Client: The target is a cupin type-2 domain-containing protein from Corynebacterium.

Target sequence: MSFHDVIAAAPAPVDGDGPAVQRLQTADGVNLIAMRFRAGQSLPDHRAAHPILVQCMEGRVRFSVGDRTETLTPGRVAHLPSMVPHRVDADEDSVFLLSMLT

Starting nanobody, numbered sequentially along the chain: QVQLVESGGGSVQAGGSLRLSCAASGYIDSDANMAWFRQAPGKGDERVAVIRLSDGSTNYADSVKGRFTISQDNAKNTVYLQMNSLKPEDTALYYCASGGGGGLIWEFENWGQGTQVTVSS

Modelled complex:
């Protein structure tokens, strides 16, 4: 069994256009990555090697796939198949959890 | 499925050297990349070195250029990270990853658990 307080475990924020990124776990069935965004930071279009679940644990981000954009705040989960391009744009200081389903 | 097992970590004084190994069990595509990442407590993960298995081409983070060398041994299905002129800021959990990705950890299909490197001043 493993336990993660994602907000506390997320790395310190960094300067630049993108978030600070830290893996939290690699285990059978799931890889967990925490990210810390300052307001205005983004991850430009990218794709994951596995299907993903994404959650904004604190703050607010816009999650975009093609022309569709959804606002993610705590309590919302998005699922995306592997290799589908997506981007994340933080509207506020935010903590973001990416769960790769291996 | 590929499993990646790192070894060679340990404690060393500043200015010293260590060699890390990443042994792969299972098939790795000849077009795949292998990478070394490092994670210091409370800091974000950093990609320190990448090697493309097909042609041996390499790329390094600016923070380690001239000090670290990634290499491969195809006969042993293993990649290495030679770390020279180590500094306390190199202290981290080092892990390897394999897959088609070049930049971001989630672009790699397989991740190793990691091996700890501690550099004392």
């Amino acid at each position: 069994m493993s336990f993660h307080d994602v907000i506390a475990a997320a790395p310190a924020p960094v300067d630049g256009d993108g978030p600070a990124v830290q893996r939290l776990q690699t285990a059978d069935g799931v890889n967990l990555i925490a990210m810390r965004f300052r307001a205005g930071q983004s991850l430009p279009d990218h794709r994951a090697a596995h299907p993903i679940l994404v959650q904004c644990m604190e703050g607010r981000v816009r999650f975009s796939v093609g022309d569709r954009t959804e606002t993610l705040t705590p309590g919302r989960v998005a699922h995306l198949p592997s290799m589908v391009p997506h981007r994340v744009d933080a509207d506020e200081d935010s903590v973001f959890l990416l769960s790769m389903l291996t | 499925q590929v499993q990646l097992v790192e070894s060679g970590g340990g404690s060393v004084q500043a200015g010293g050297s260590l060699r890390l190994s990443c042994a792969a069990s299972g098939y790795i595509d000849s077009d795949a990349n292998m990478a070394w990442f490092r994670q210091a407590p409370g800091k974000g993960d950093e990609r320190v070195a990448v090697i493309r298995l097909s042609d041996g081409s390499t790329n390094y983070a600016d923070s380690v250029k001239g000090r670290f060398t990634i290499s491969q041994d195809n006969a042993k299905n293993t990649v290495y990270l030679q770390m020279n002129s180590l500094k306390p800021e190199d202290t981290a959990l080092y892990y390897c990853a394999s897959g088609g990705g070049g930049g971001l950890i989630w672009e790699f299909e397989n991740w190793g658990q990691g091996t700890q490197v501690t550099v004392s001043s």

Consultant: All structures and binding changes here are computational predictions, not measurements.

Client: The first variant makes two swaps in the binder's CDR3 loop, L104→D and E109→S. What happens?

Consultant: L104 rests against target H46, while E109 contacts target A49 and hydrogen-bonds through its backbone to target H50. Computed binding goes down. No reliable bound arrangement emerges, so there are no new contacts to interpret, and neither swap can be singled out.

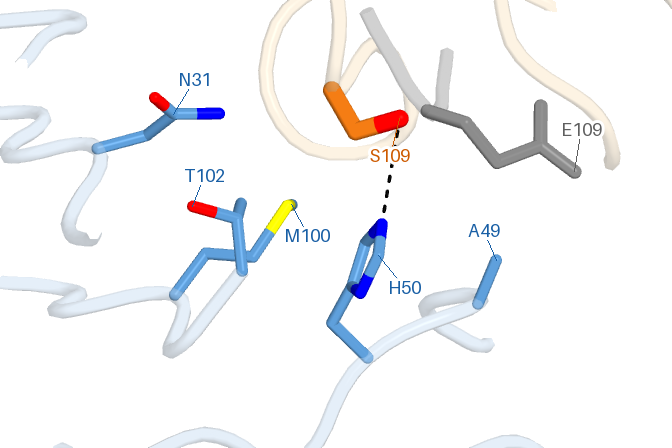
E109→S is shown with the old side chain in gray, the new one in orange, and target residues including N31, A49 and H50 in blue. In every panel, a dashed line is a polar contact in that particular model; the discussion ignores those that don't recur across predictions.

Client: What about I105→T with F108→P?

Consultant: In the same loop, I105 grazes target V21 and I33, and F108 grazes target A49 and M100. This variant ranks far lower, and its placement is uncertain. Lost hydrophobic surface or a backbone constrained by proline could be responsible.

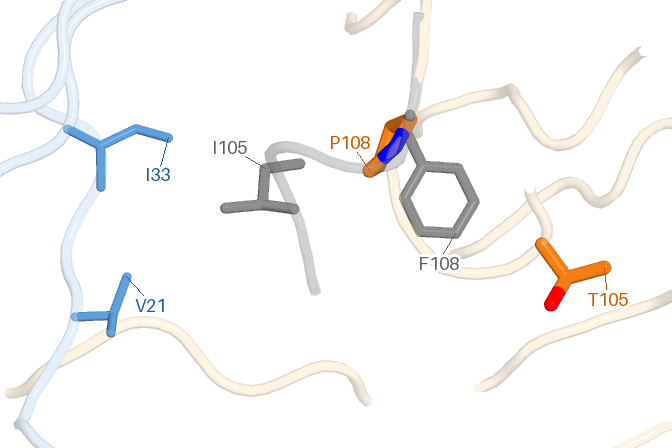
I105→T and F108→P are overlaid on the earlier design's pose, with target V21 and I33.

Client: And E107→S alone?

Consultant: E107 makes only faint contact with target R47 and A49. Predicted binding is much weaker with serine, and no dependable complex results. The glutamate may offer a useful negative charge near R47 or support the loop's shape, but its sparse contacts don't explain so large an effect.

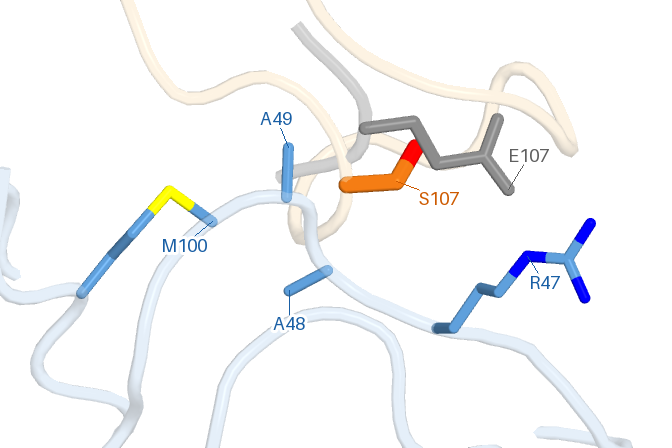
E107→S appears beside target R47, A48, A49 and M100.

Client: How does I105→V with W106→P fare?

Consultant: I105 lightly touches target V21 and I33. W106 nestles among target V21, I33, M35, L43, H46, A48 and M100, and shares a backbone hydrogen bond with A49. The pair is predicted to be very harmful, leaving the binding geometry unresolved. I suspect proline, which removes both the aromatic ring and the backbone NH, though valine may contribute.

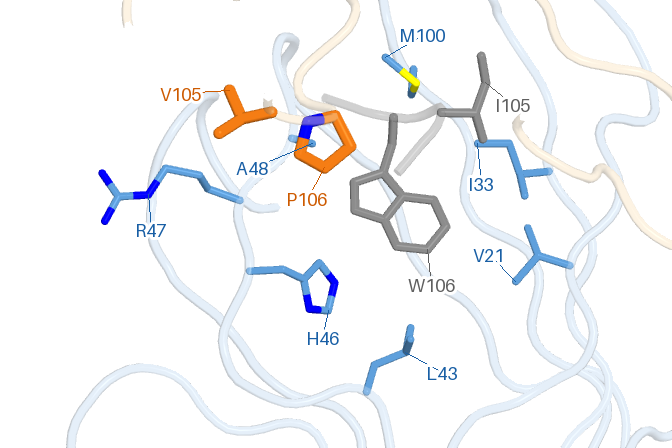
I105→V and W106→P are laid onto the earlier pose, among target residues including V21, I33, L43 and H46.

Client: What does F108→I with E109→S do?

Consultant: F108 skims target A49 and M100, and E109 meets target A49 and H50. Computed binding goes down sharply, with no trustworthy placement. E109→S has now appeared in two lower-ranking variants, but the loss of the ring at 108 could matter too.

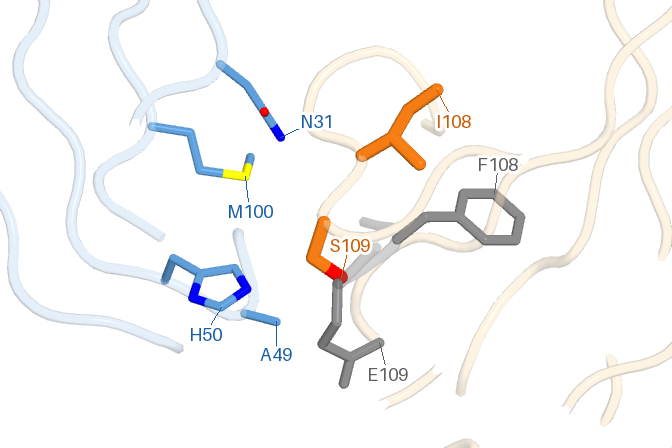
F108→I and E109→S are shown with target N31, A49, H50 and M100.

Client: Suppose the only swap is W106→Y.

Consultant: The tryptophan fills the largely hydrophobic pocket around target I33, M35 and L43. With tyrosine, the variant ranks about the same and is not carried forward. Y106 keeps the backbone bond to target A49 and most pocket contacts, losing V21 and L43 while reaching L98. Another aromatic ring can apparently do the same job.

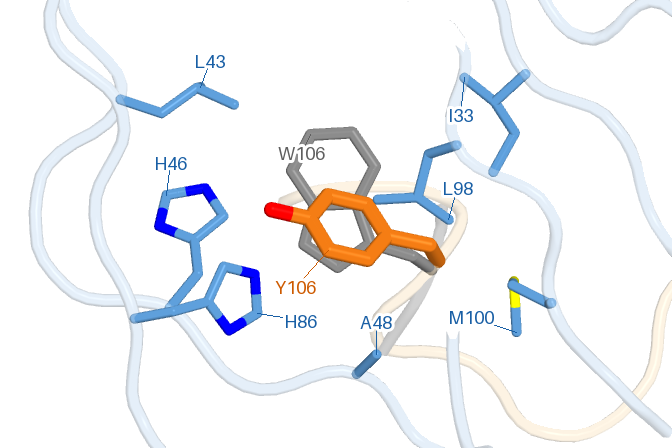
W106→Y sits among target residues including I33, L43, H46, L98 and M100.

Client: And E109→M?

Consultant: E109 lies against target A49, its backbone bonded to target H50. Predicted binding is far weaker, and the binder cannot be placed with confidence. This isolates position 109 as sensitive. Methionine could make the same backbone bond, so the glutamate's charge or polarity probably matters, although the contacts don't show how.

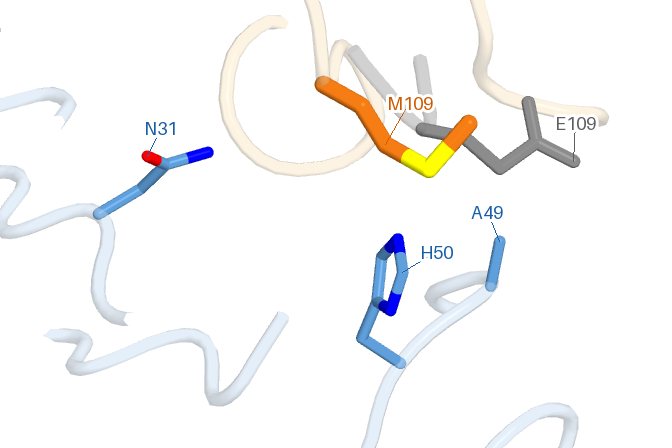
E109→M is drawn with target N31, A49 and H50.

Client: What comes of I105→Y with F108→W?

Consultant: Both original residues make marginal contact, I105 with target V21 and I33, and F108 with target A49 and M100. The variant ranks lower. Y105 presses against target V21, R23 and I33, W108 grazes A49 and H50, and binder W106 gains target L98. In the binder's framework, however, Q39 loses its hold on target Q22 and R23, and D45 loses its backbone bond to target V21. The bulky tyrosine may nudge the framework off that strand.

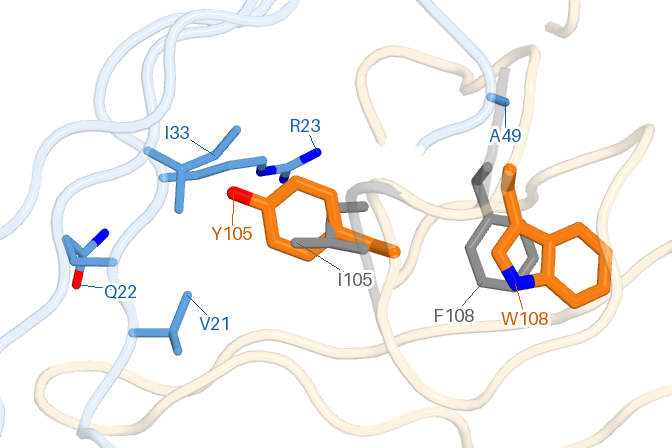
I105→Y and F108→W appear with target V21, Q22, R23, I33 and A49.

Client: And I105→M with F108→W?

Consultant: The same light contacts are at stake, since the starting sequence is still the working design. Computed binding goes up, and this variant becomes the working design. M105 settles against target V21, Q22 and I33, W108 stays peripheral, and binder W106 gains target L98, with the framework contacts intact. Only position 105 differs from the previous variant, so methionine is favored over tyrosine here, perhaps because its flexible chain fits without crowding. The gain over the start could involve either swap.

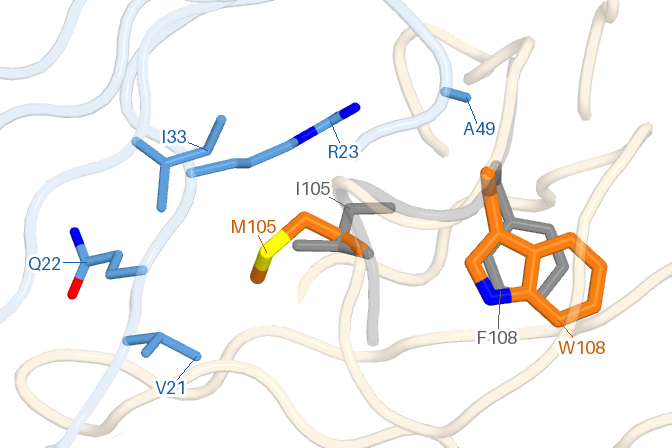
I105→M and F108→W appear with target V21, Q22, R23, I33 and A49.

Client: What happens with M105→I and E107→Q?

Consultant: M105 lies against target V21, Q22 and I33, while E107 brushes target H46, R47 and A49. Together the swaps are predicted to be harmful. I105 contacts target R23 and I33, Q107 keeps the same faint contacts, and binder W106 loses target M100. A poorer fit of the branched isoleucine or the missing charge near R47 could explain it.

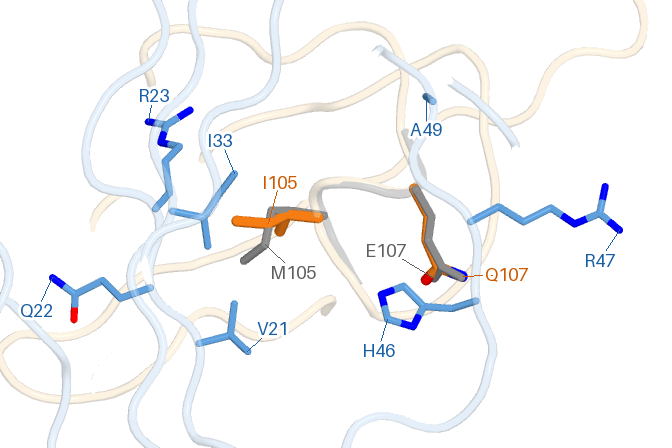
M105→I and E107→Q are shown with target residues including V21, R23, I33 and R47.

Client: How about W108→Y?

Consultant: W108 only just reaches target A49 and M100. Predicted binding is stronger with tyrosine, which joins M105 in the working design. Y108 touches the same residues just as lightly, and binder M105 loses target Q22, so the contacts don't explain the gain. The smaller ring may suit the loop's shape better.

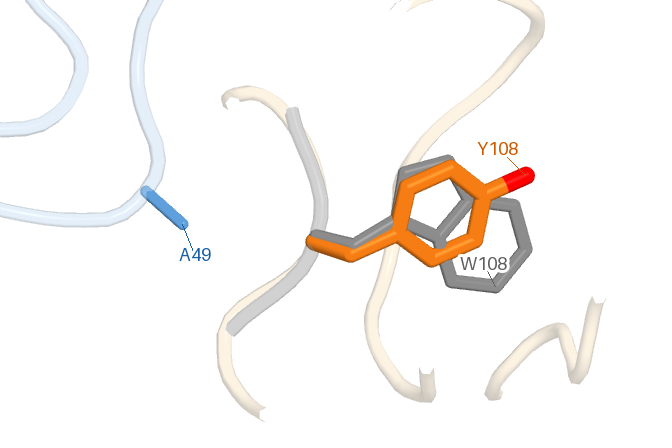
W108→Y is drawn beside target A49.

Client: What does R52→S do, over in CDR2?

Consultant: R52 has no lasting contact with the target. Computed binding is essentially unchanged, and the working design stays as it is. S52 makes no steady contact either, which probably explains the tolerance, although binder G42 picks up a backbone bond to target A12.

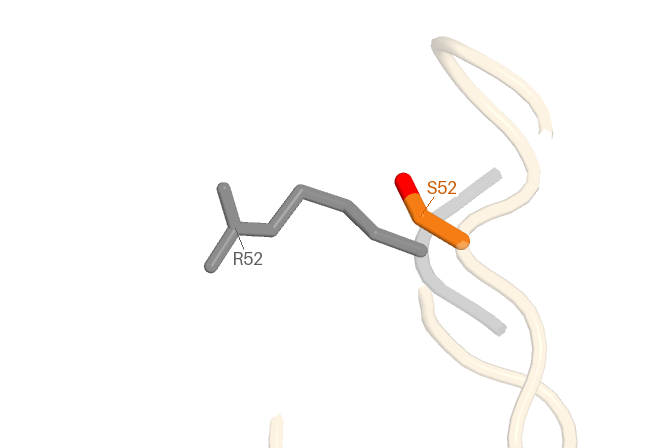
R52→S is shown with no target residue near enough to draw.

Client: And R52→S together with W106→F?

Consultant: R52 is off the interface, while W106 occupies the pocket, touching target V21 and L98 among others. This variant ranks higher, and both swaps enter the working design. F106 keeps the backbone bond to target A49 and every pocket contact except V21, while binder L104 shifts from target H46 to V21. The backbones of binder G42 and K43 gain hydrogen bonds to target A12 and Q22, respectively. Since R52→S alone changes little, phenylalanine probably drives the gain, perhaps by letting its neighbors settle closer.

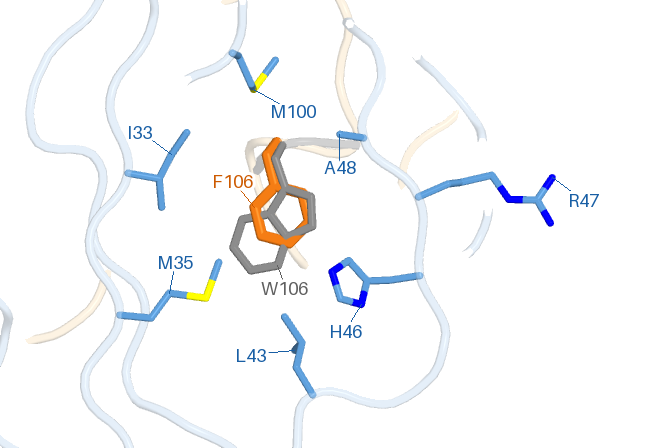
W106→F sits among target residues including I33, M35, L43, H46 and M100.

Client: What about F106→Y with Y108→R?

Consultant: F106 fills that pocket, and Y108 skims target A49 and M100. Computed binding goes down steeply, with no reliable complex. Tyrosine at 106 is tolerated in the starting design, so suspicion falls on R108, which replaces a ring with a positive charge. The pair doesn't isolate it, though.

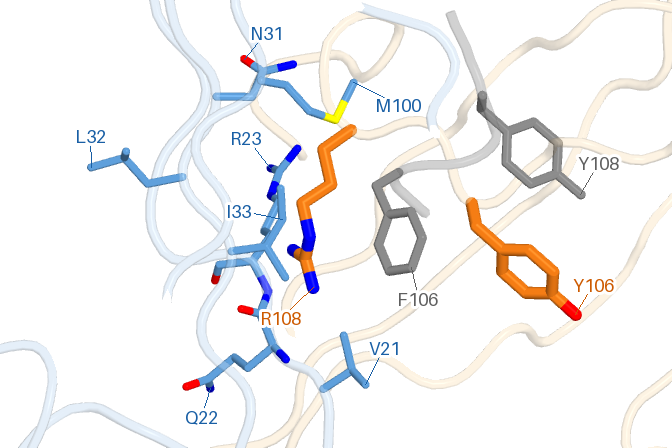
F106→Y and Y108→R are overlaid on the earlier pose, with target residues including V21, R23, I33 and M100.

Client: How does G102→T with F106→W turn out?

Consultant: G102, in CDR3, makes no persistent target contact, while F106 touches pocket residues including target I33, M35 and L98. Predicted binding is weaker. T102 stays off the target, and W106 regains target V21 but loses L98. Binder L104 leaves V21, and the bonds from binder G42 and K43 disappear. This fits the idea that the larger ring displaces its neighbors, although threonine could also stiffen the loop.

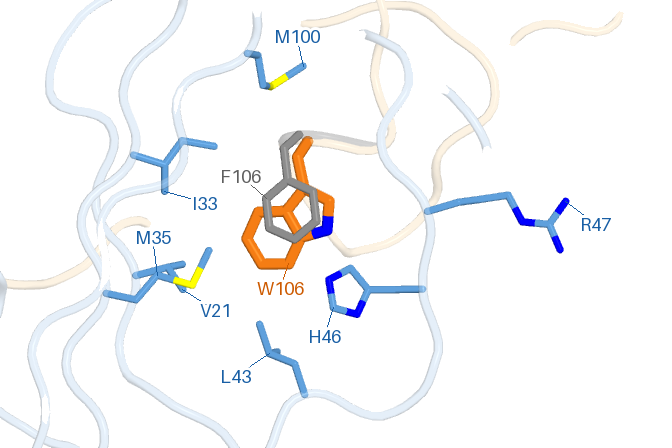
F106→W appears among target residues including V21, I33, M35, L43 and H46.

Client: And L104→F with Y108→K?

Consultant: L104 leans on target V21, and Y108 lightly meets target A49 and M100. The variant ranks much lower, and its position on the target is uncertain. Again a positive charge replaces the ring at 108, but crowding by F104 is also plausible.

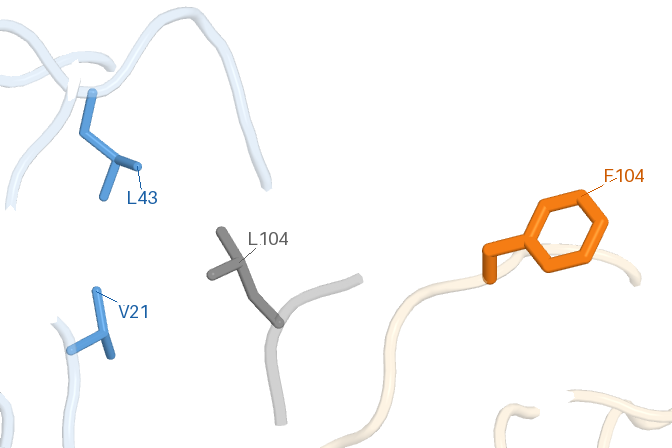
L104→F is laid onto the earlier pose beside target V21 and L43.

Client: Which design ranks highest overall?

Consultant: The working design carrying R52→S, I105→M, W106→F and F108→Y. Its predicted binding is far stronger than the start's, and its interface is modelled with confidence.

Final sequence: QVQLVESGGGSVQAGGSLRLSCAASGYIDSDANMAWFRQAPGKGDERVAVISLSDGSTNYADSVKGRFTISQDNAKNTVYLQMNSLKPEDTALYYCASGGGGGLMFEYENWGQGTQVTVSS

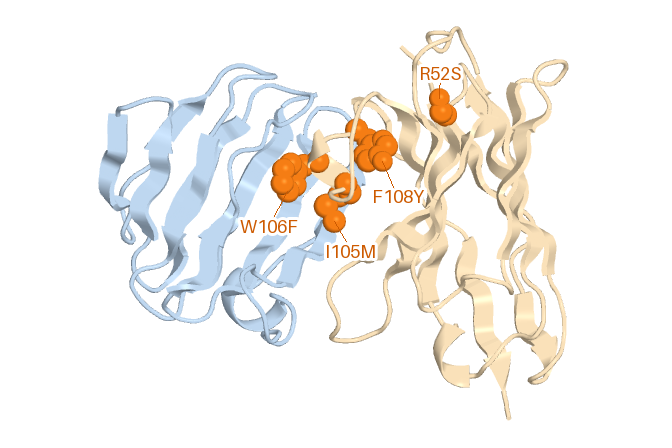
The whole complex shows the target in pale blue, the binder in pale orange, and side chains that differ from the start as orange spheres.

Client: So what does this target want from a binder?

Consultant: The predictions favor an aromatic ring at binder position 106, apparently best as phenylalanine, in the pocket formed by target I33, M35, L43, H46, A48, L98 and M100. Beside it, they favor flexible, hydrophobic methionine at 105, which covers target V21 together with binder L104. Tyrosine is preferred to tryptophan at 108, and the glutamates at 107 and 109 are worth keeping despite their modest contacts. Position 52 accepts arginine or serine.

The framework carries the rest of the modelled interface, though no swap tests it. Binder Q39, K43, D45 and Y95 engage the target's V21 to R23 strand, and G42 bonds to target A12. Binder W111 spans target R23, T26, N31, I33 and M100, while the backbones of G112 and Q113 bond to R23.

The predictions argue against serine at 107 and methionine at 109. From paired swaps, they also caution against tyrosine at 105, proline at 106 and nonaromatic residues at 108.